Interviewer: The target is the exodeoxyribonuclease 7 small subunit: MPKPSQSSPPASSDPNADVAALGYEEARDELVTVVARLEAGAATLEESLALWERGEALATRCQEWLDGARERLSAVRDTAARTTDTTDDDEEIR

The starting antibody Fv, numbered sequentially along each chain, is: VH: QVQLVQSGAELKKPGSSVKVSCKASGYSFLSHTMNWVKQAPGQGLEWIGRILPAYELTHYNQDFKDKATLTVDKSTNTAYMELSSLRSEDTAVYYCARIDEPGLADWGQGTLVTVSS VL: DIQMTQSPSTLSASVGDRVTITCKASENNGNPVSWYQQKPGKAPKLLIYGTDELQTGVPSRFSGSGSGTDFTLTISSLQPDDFATYYCGQYEGYLFTFGQGTKVEVK

This is the structural model for those sequences.
């Protein structure tokens, strides 16, 4: 059976897909700029919508970095707890 | 129906400057980063920089930060790249493009800039 | 400051061949790779985004794969329309980097 050709739906566009490549400080610094521009109140409706959508993407990216940092800190704590976990009470609880 | 239509070919003398335009239609110009790309004759693609039109945020390849200046005109949905202090090695085709993911497949037709004495 | 190294630089092939082009990033930044096709006198055309997603209208004989620093574009059965130069590209932060290109030419 021949493979179905991939359909050609209307192009899906994510204007903020580039945000996925940003480090935490890059995303944070741009987010501060976006918020400042929105708070200044001079943007047109179209500009404000673009800023809001960009700000949401940047905030999500920041959150992804923070979640990753919490996971690394949890792993460090688990490793440290395991290396110092020699008390018999811990084994009984398990 | 995203279209990026660039200005015509330029013949320039060394030491001068040139401003290439890229008029966009068929999408939200303010929301999408515009990228610029150089291709010297017989050579590969070289990313120059980007501009996010909504608040004119620019980022440049280090090799081009003293050569290229990216701007936009929001009222005409047009991006511009200015090249300064032109030299023979600036002879190239220059493209504007939306190369962000996903669904970013839109390139201008290219603008040949020729620098000769 | 990612560098993208493609290999080979030039590849001679016949219609029907399986063609594999590789792209190696100098660092693993966890970001996907995109692939572009360019024919002489024309603008580049996006083929693959997100490392392995086909752009609309691209034939299914094209596929992408890879992770970390090593990425591959494969043409399962080369067609006459596929003789062209191919580029990979990747973002790092705000910066984008192309590979140096791979020319696929008639054997």

Designer: All structures and binding outcomes here are computer predictions, not measurements.

Interviewer: The first step is HC Y55D, in CDR-H2. What happens?

Designer: Computed binding falls sharply. HC Tyr55 hydrogen-bonds to target Glu30 and lies against Thr33, Val34, Arg37 and Leu51. Aspartate yields no reliable pose, perhaps because it puts a negative charge beside Glu30. The parent sequence stays.

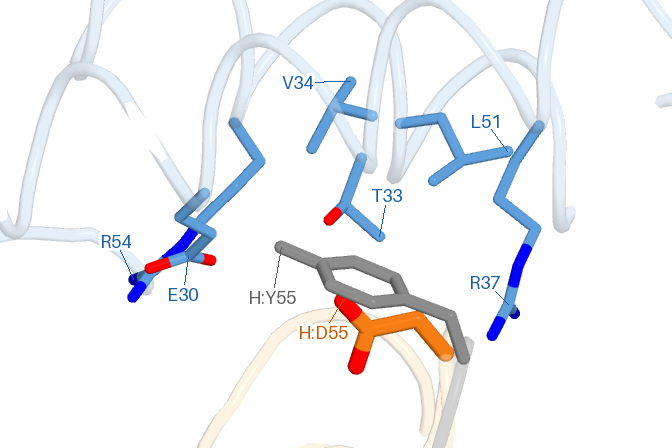
HC Y55D laid onto the parent pose near target Glu30 and Arg37, with the old side chain gray, the new one orange and target residues blue. Here and below, any dashes link polar atoms that lie close in one sampled model; some don't hold up in repeat predictions, and the text doesn't count them.

Interviewer: What about LC T56W, in CDR-L2?

Designer: Predicted binding is essentially unchanged, so it is not kept. Threonine has no consistent contact, while tryptophan touches target Ser7 and hydrogen-bonds to its backbone. That N-terminal stretch is probably flexible, which could make the contact worth little.

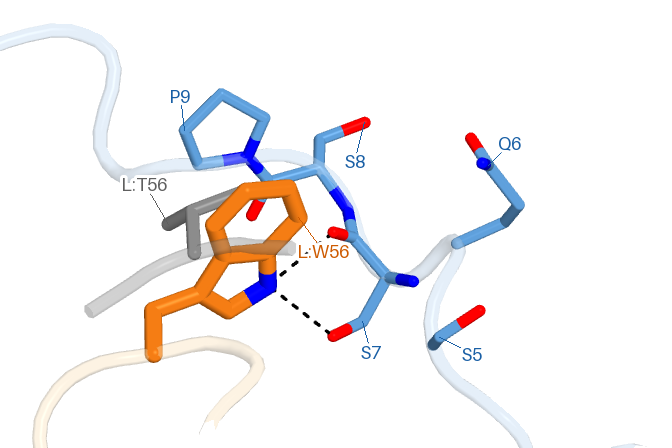
LC T56W with target Ser5 through Pro9.

Interviewer: And HC L30N, in CDR-H1?

Designer: It is predicted to bind far worse and is dropped. Leucine rests against target Glu46 and Glu47, and with asparagine the model cannot settle on a pose. Glutamates have nonpolar stems, which may suit leucine better than a short polar amide.

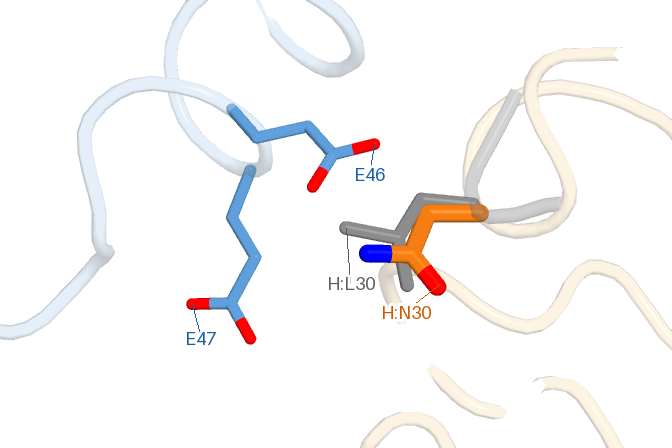
HC L30N laid onto the parent pose beside target Glu46 and Glu47.

Interviewer: How does HC P102G fare, in CDR-H3?

Designer: The modelled interface improves, and this becomes the parent sequence. Proline only grazes target Ala17, and glycine only brushes Asp14, Ala17 and Asp18. However, neighbouring HC Glu101 now packs against target Asp14 and hydrogen-bonds to its backbone. Removing proline's rigid ring probably lets the loop settle closer.

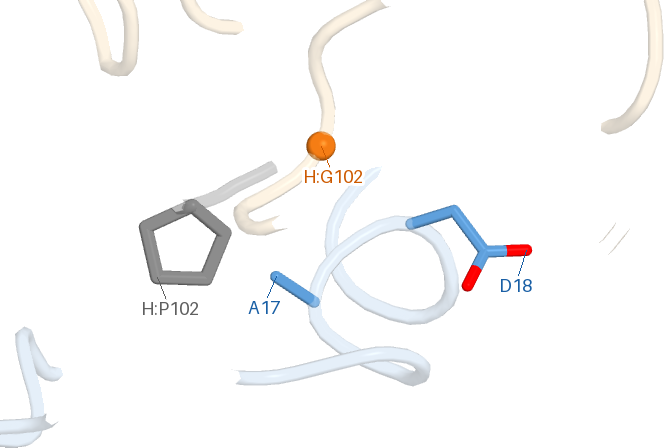
HC P102G near target Ala17 and Asp18, with the old binder laid onto the new pose.

Interviewer: What does LC Y91R do, in CDR-L3?

Designer: Computed binding goes down steeply, so tyrosine stays. It only skims target Asp18 and Ala21, yet arginine leaves no convincing pose. Such light contacts don't explain the loss, though the ring may support the surrounding loops.

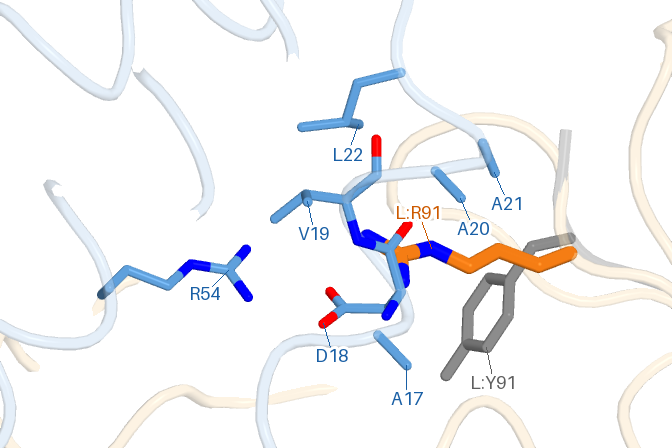
LC Y91R laid onto the parent pose near target Ala17 through Leu22 and Arg54.

Interviewer: Back in CDR-H3, what about HC D100S?

Designer: The modelled interface deteriorates, and the mutation is left behind. Aspartate packs against target Ser13 and hydrogen-bonds to both that residue and the Asp14 backbone. Serine makes only a bond to the Ser12 backbone, and HC Glu101 stops packing on Asp14. The carboxylate seems to hold the two loops together.

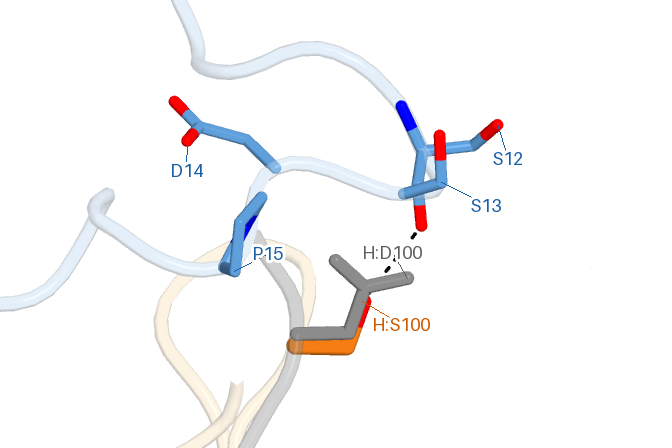
HC D100S with target Ser12 through Pro15.

Interviewer: And HC H32M, in CDR-H1?

Designer: This variant is predicted to bind worse, so histidine remains. Both side chains touch target Pro15, but with methionine, HC Ser31 loses its own contact there. The flat ring may position this loop better than a flexible chain does.

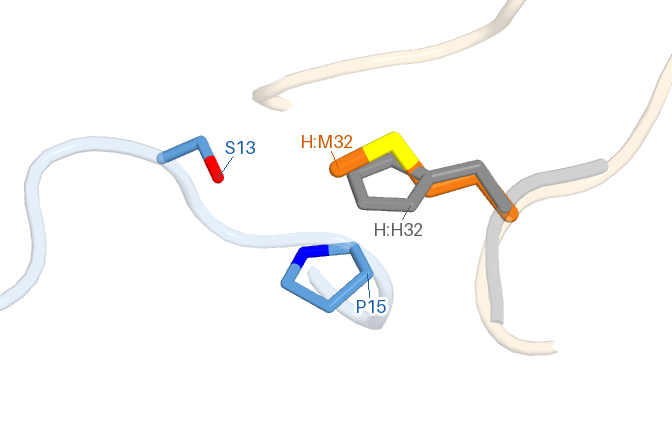
HC H32M with target Ser13 and Pro15.

Interviewer: What comes of HC Y55F?

Designer: Computed binding goes down, and the parent sequence stands. Phenylalanine touches the same target residues as tyrosine, and its backbone gains a hydrogen bond to Arg37, but the bond to Glu30 is gone. A ring beside that carboxylate may need its hydroxyl.

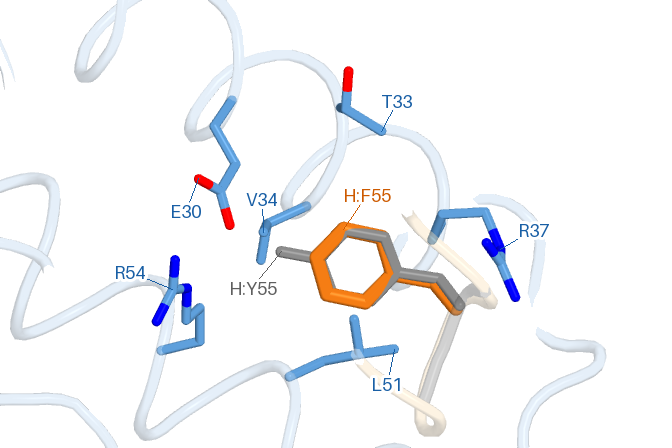
HC Y55F with target Glu30, Thr33, Val34, Arg37 and Leu51.

Interviewer: How about HC L52G, also in CDR-H2?

Designer: The modelled interface deteriorates badly, so leucine is retained. It packs against target Arg54, whereas glycine gives no trustworthy pose. Removing the side chain probably leaves a gap and loosens the loop.

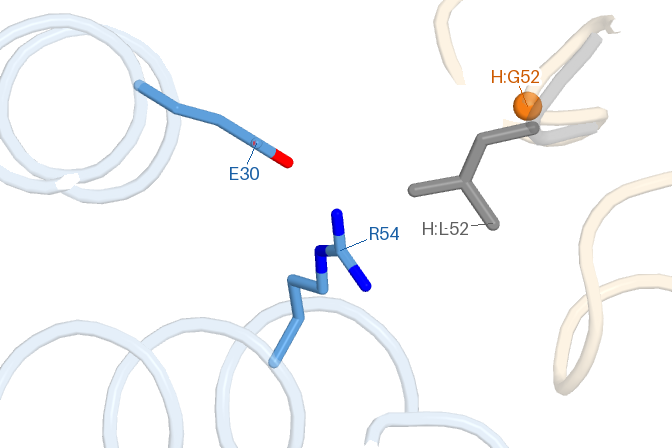
HC L52G laid onto the parent pose near target Glu30 and Arg54.

Interviewer: What happens with HC E101N, in CDR-H3?

Designer: It is predicted to bind better and joins P102G in the parent sequence. Glutamate hydrogen-bonds to the backbone of target Ser13 and Asp14, but its charge sits near Asp14's. Asparagine bonds to the backbone of Ser12 and Asp14, packs against Ser13 and keeps the main-chain bond with Asp14. The gain plausibly comes from hydrogen bonding without the repulsion.

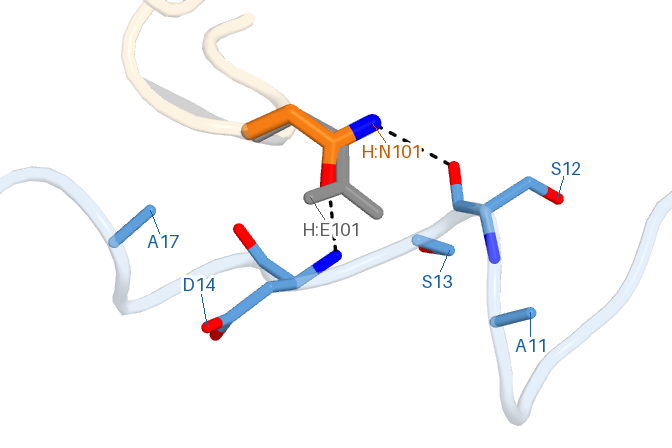
HC E101N with target Ala11 through Asp14 and Ala17.

Interviewer: And HC S31E, in CDR-H1?

Designer: Computed binding drops a long way, and the mutation is discarded. Serine lies against target Pro15, while glutamate produces no dependable pose. Repulsion from nearby target Glu53 is a likely reason.

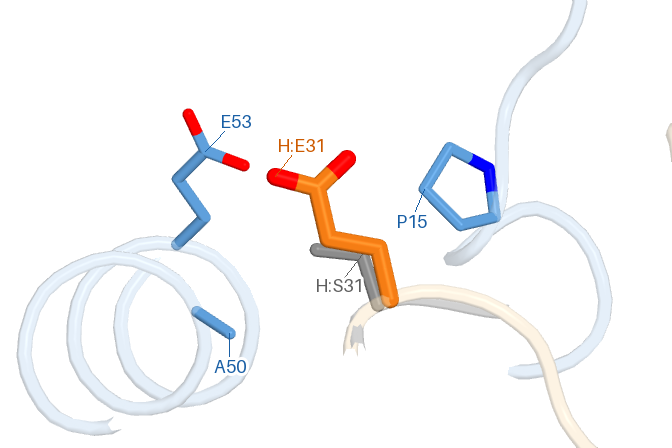
HC S31E with target Pro15, Ala50 and Glu53.

Interviewer: What does HC Y55T do?

Designer: Computed binding goes up, so it enters the parent sequence. Threonine gives up the ring's packing and the bond to target Glu30, and its backbone hydrogen-bonds to Arg37. Meanwhile HC Ala54 gains contact with target Leu51, and HC Leu57 with Thr33. Phenylalanine also makes that Arg37 bond and loses the Glu30 one, so neither change separates the two. More likely, a small neutral residue lets its neighbours move in, without aspartate's charge.

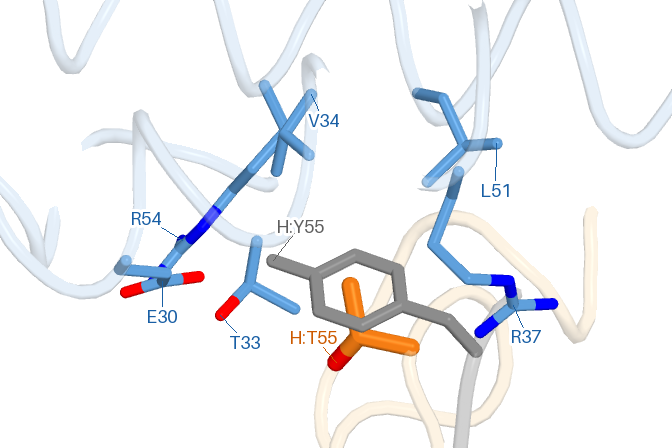
HC Y55T with target Glu30, Thr33, Val34, Arg37 and Leu51.

Interviewer: How does HC G102L fare?

Designer: The prediction is for worse binding, and glycine stays. Leucine packs against target Ala17 and Asp18, which glycine hardly reaches. Since glycine also outperforms proline, flexibility or lack of bulk seems to matter more here than direct contact.

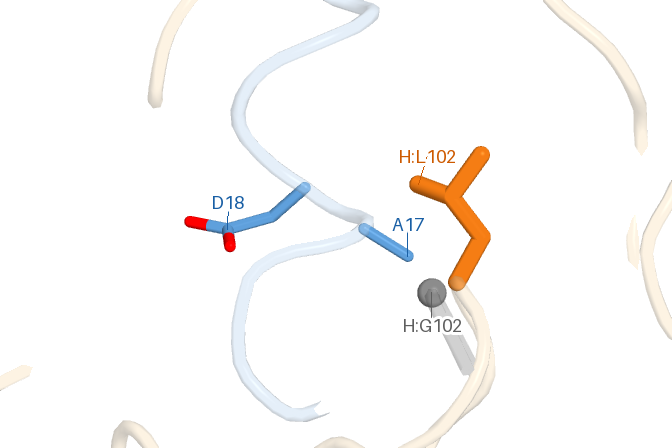
HC G102L with target Ala17 and Asp18.

Interviewer: What about LC G93F, in CDR-L3?

Designer: The modelled interface deteriorates, so it is set aside. Glycine makes a main-chain hydrogen bond with target Ala21. Phenylalanine loses it and leans on Leu22, Gly23 and Glu26, which apparently does not compensate.

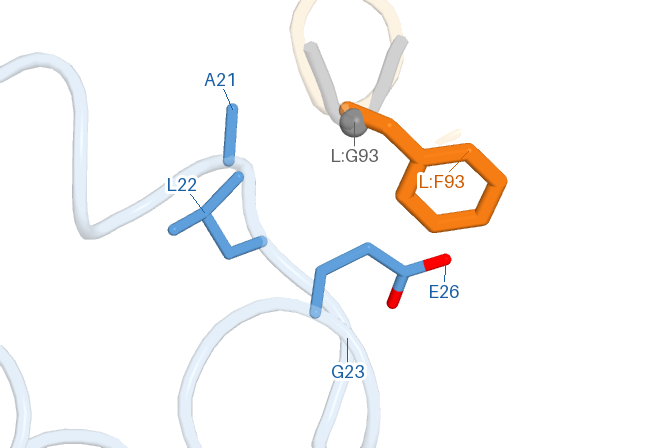
LC G93F with target Ala21, Leu22, Gly23 and Glu26.

Interviewer: And HC S31W?

Designer: Computed binding goes down, leaving serine in place. Tryptophan keeps the contact with target Pro15 and adds Leu49, Ala50 and Glu53. The contacts alone don't explain the decline, though the rigid ring may crowd the site.

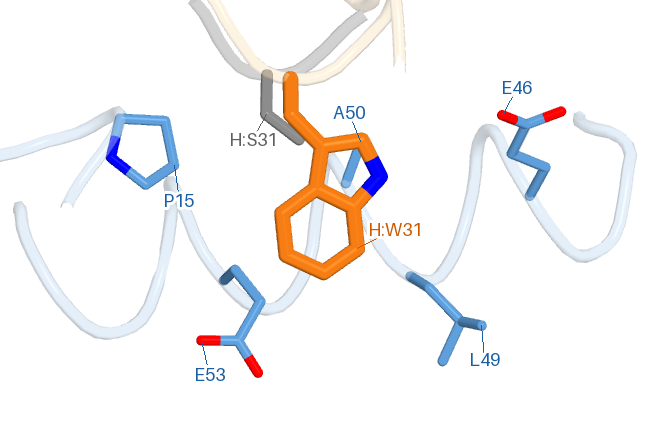
HC S31W with target Pro15, Glu46, Leu49, Ala50 and Glu53.

Interviewer: What comes of LC G93K?

Designer: Predicted binding holds about level, and the parent sequence is unchanged. Lysine preserves the main-chain bond with target Ala21, which may be why it is tolerated where phenylalanine is not. It also packs against Glu26 and forms a salt bridge with it, but such pairs often gain little when exposed to water.

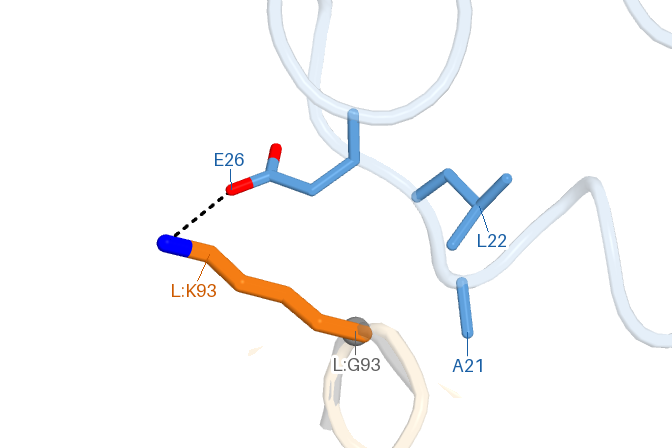
LC G93K with target Ala21, Leu22 and Glu26.

Interviewer: How about LC N31L, in CDR-L1?

Designer: Computed binding barely moves, so asparagine stays. Both residues rest against target Ala21, suggesting that this small contact is indifferent to polarity.

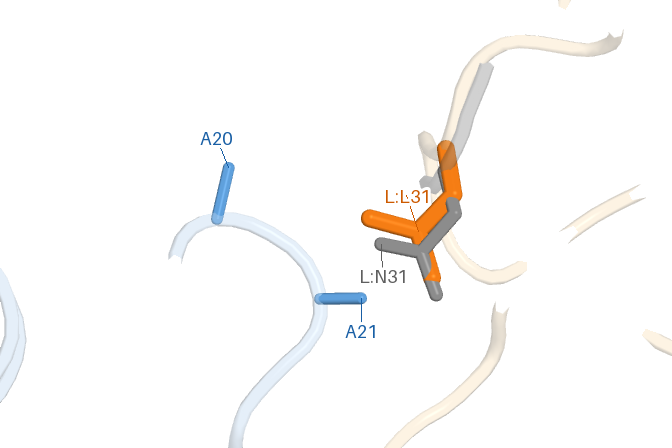
LC N31L with target Ala20 and Ala21.

Interviewer: And HC S31K?

Designer: It is predicted to bind about as well as the parent sequence and is not adopted. Lysine still touches target Pro15, adds Ala50 and Glu53, and forms a salt bridge with Glu53. That fits the idea that glutamate is repelled here, although the opposite charge brings no net gain over serine.

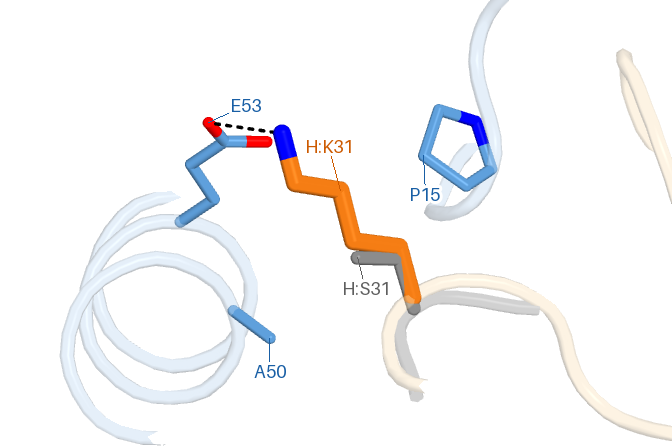
HC S31K with target Pro15, Ala50 and Glu53.

Interviewer: Which design comes out best overall?

Designer: HC Y55T/E101N/P102G, which has a confidently modelled interface and is predicted to bind far better than the start: VH: QVQLVQSGAELKKPGSSVKVSCKASGYSFLSHTMNWVKQAPGQGLEWIGRILPATELTHYNQDFKDKATLTVDKSTNTAYMELSSLRSEDTAVYYCARIDNGGLADWGQGTLVTVSS VL: DIQMTQSPSTLSASVGDRVTITCKASENNGNPVSWYQQKPGKAPKLLIYGTDELQTGVPSRFSGSGSGTDFTLTISSLQPDDFATYYCGQYEGYLFTFGQGTKVEVK

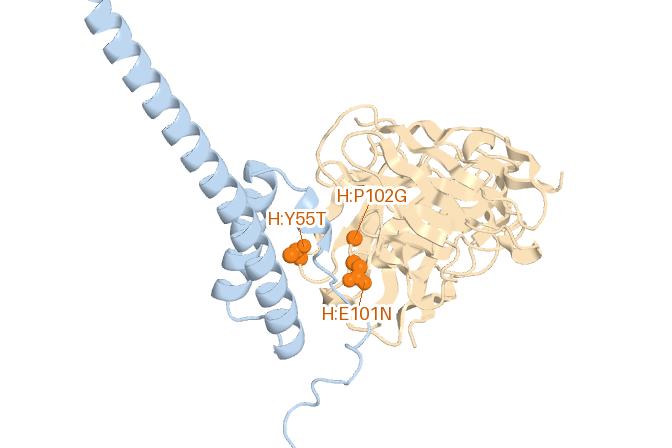
The final complex, with the target pale blue, the binder pale orange and the side chains that differ from the start as orange spheres.

Interviewer: So what does this target want from a binder?

Designer: Along the target's Ser12 to Asp14 loop, the predictions favor hydrogen bonding from aspartate at HC 100 and neutral asparagine at HC 101, with glycine beside them at HC 102. At target Pro15, they favor histidine at HC 32 and serine or lysine at HC 31.

On the helices, they favor leucine at HC 30 against target Glu46 and Glu47, leucine at HC 52 against Arg54, and small, neutral threonine at HC 55 near Arg37. They also favor keeping LC Tyr91 and the main-chain bond from LC 93 to target Ala21. HC Arg50 and HC Lys74 form salt bridges with target Asp18 and Glu47, and LC Tyr94 hydrogen-bonds to Glu26 and Glu30, but no step tests these.

The predictions argue against negative charge at HC 31, 55 or 101, all near acidic target residues, and against large hydrophobic side chains at HC 31, HC 102 or LC 93. Extra contacts alone do not raise computed binding here, and each improvement comes from a smaller side chain that appears to let a loop fit better or to remove a repulsion.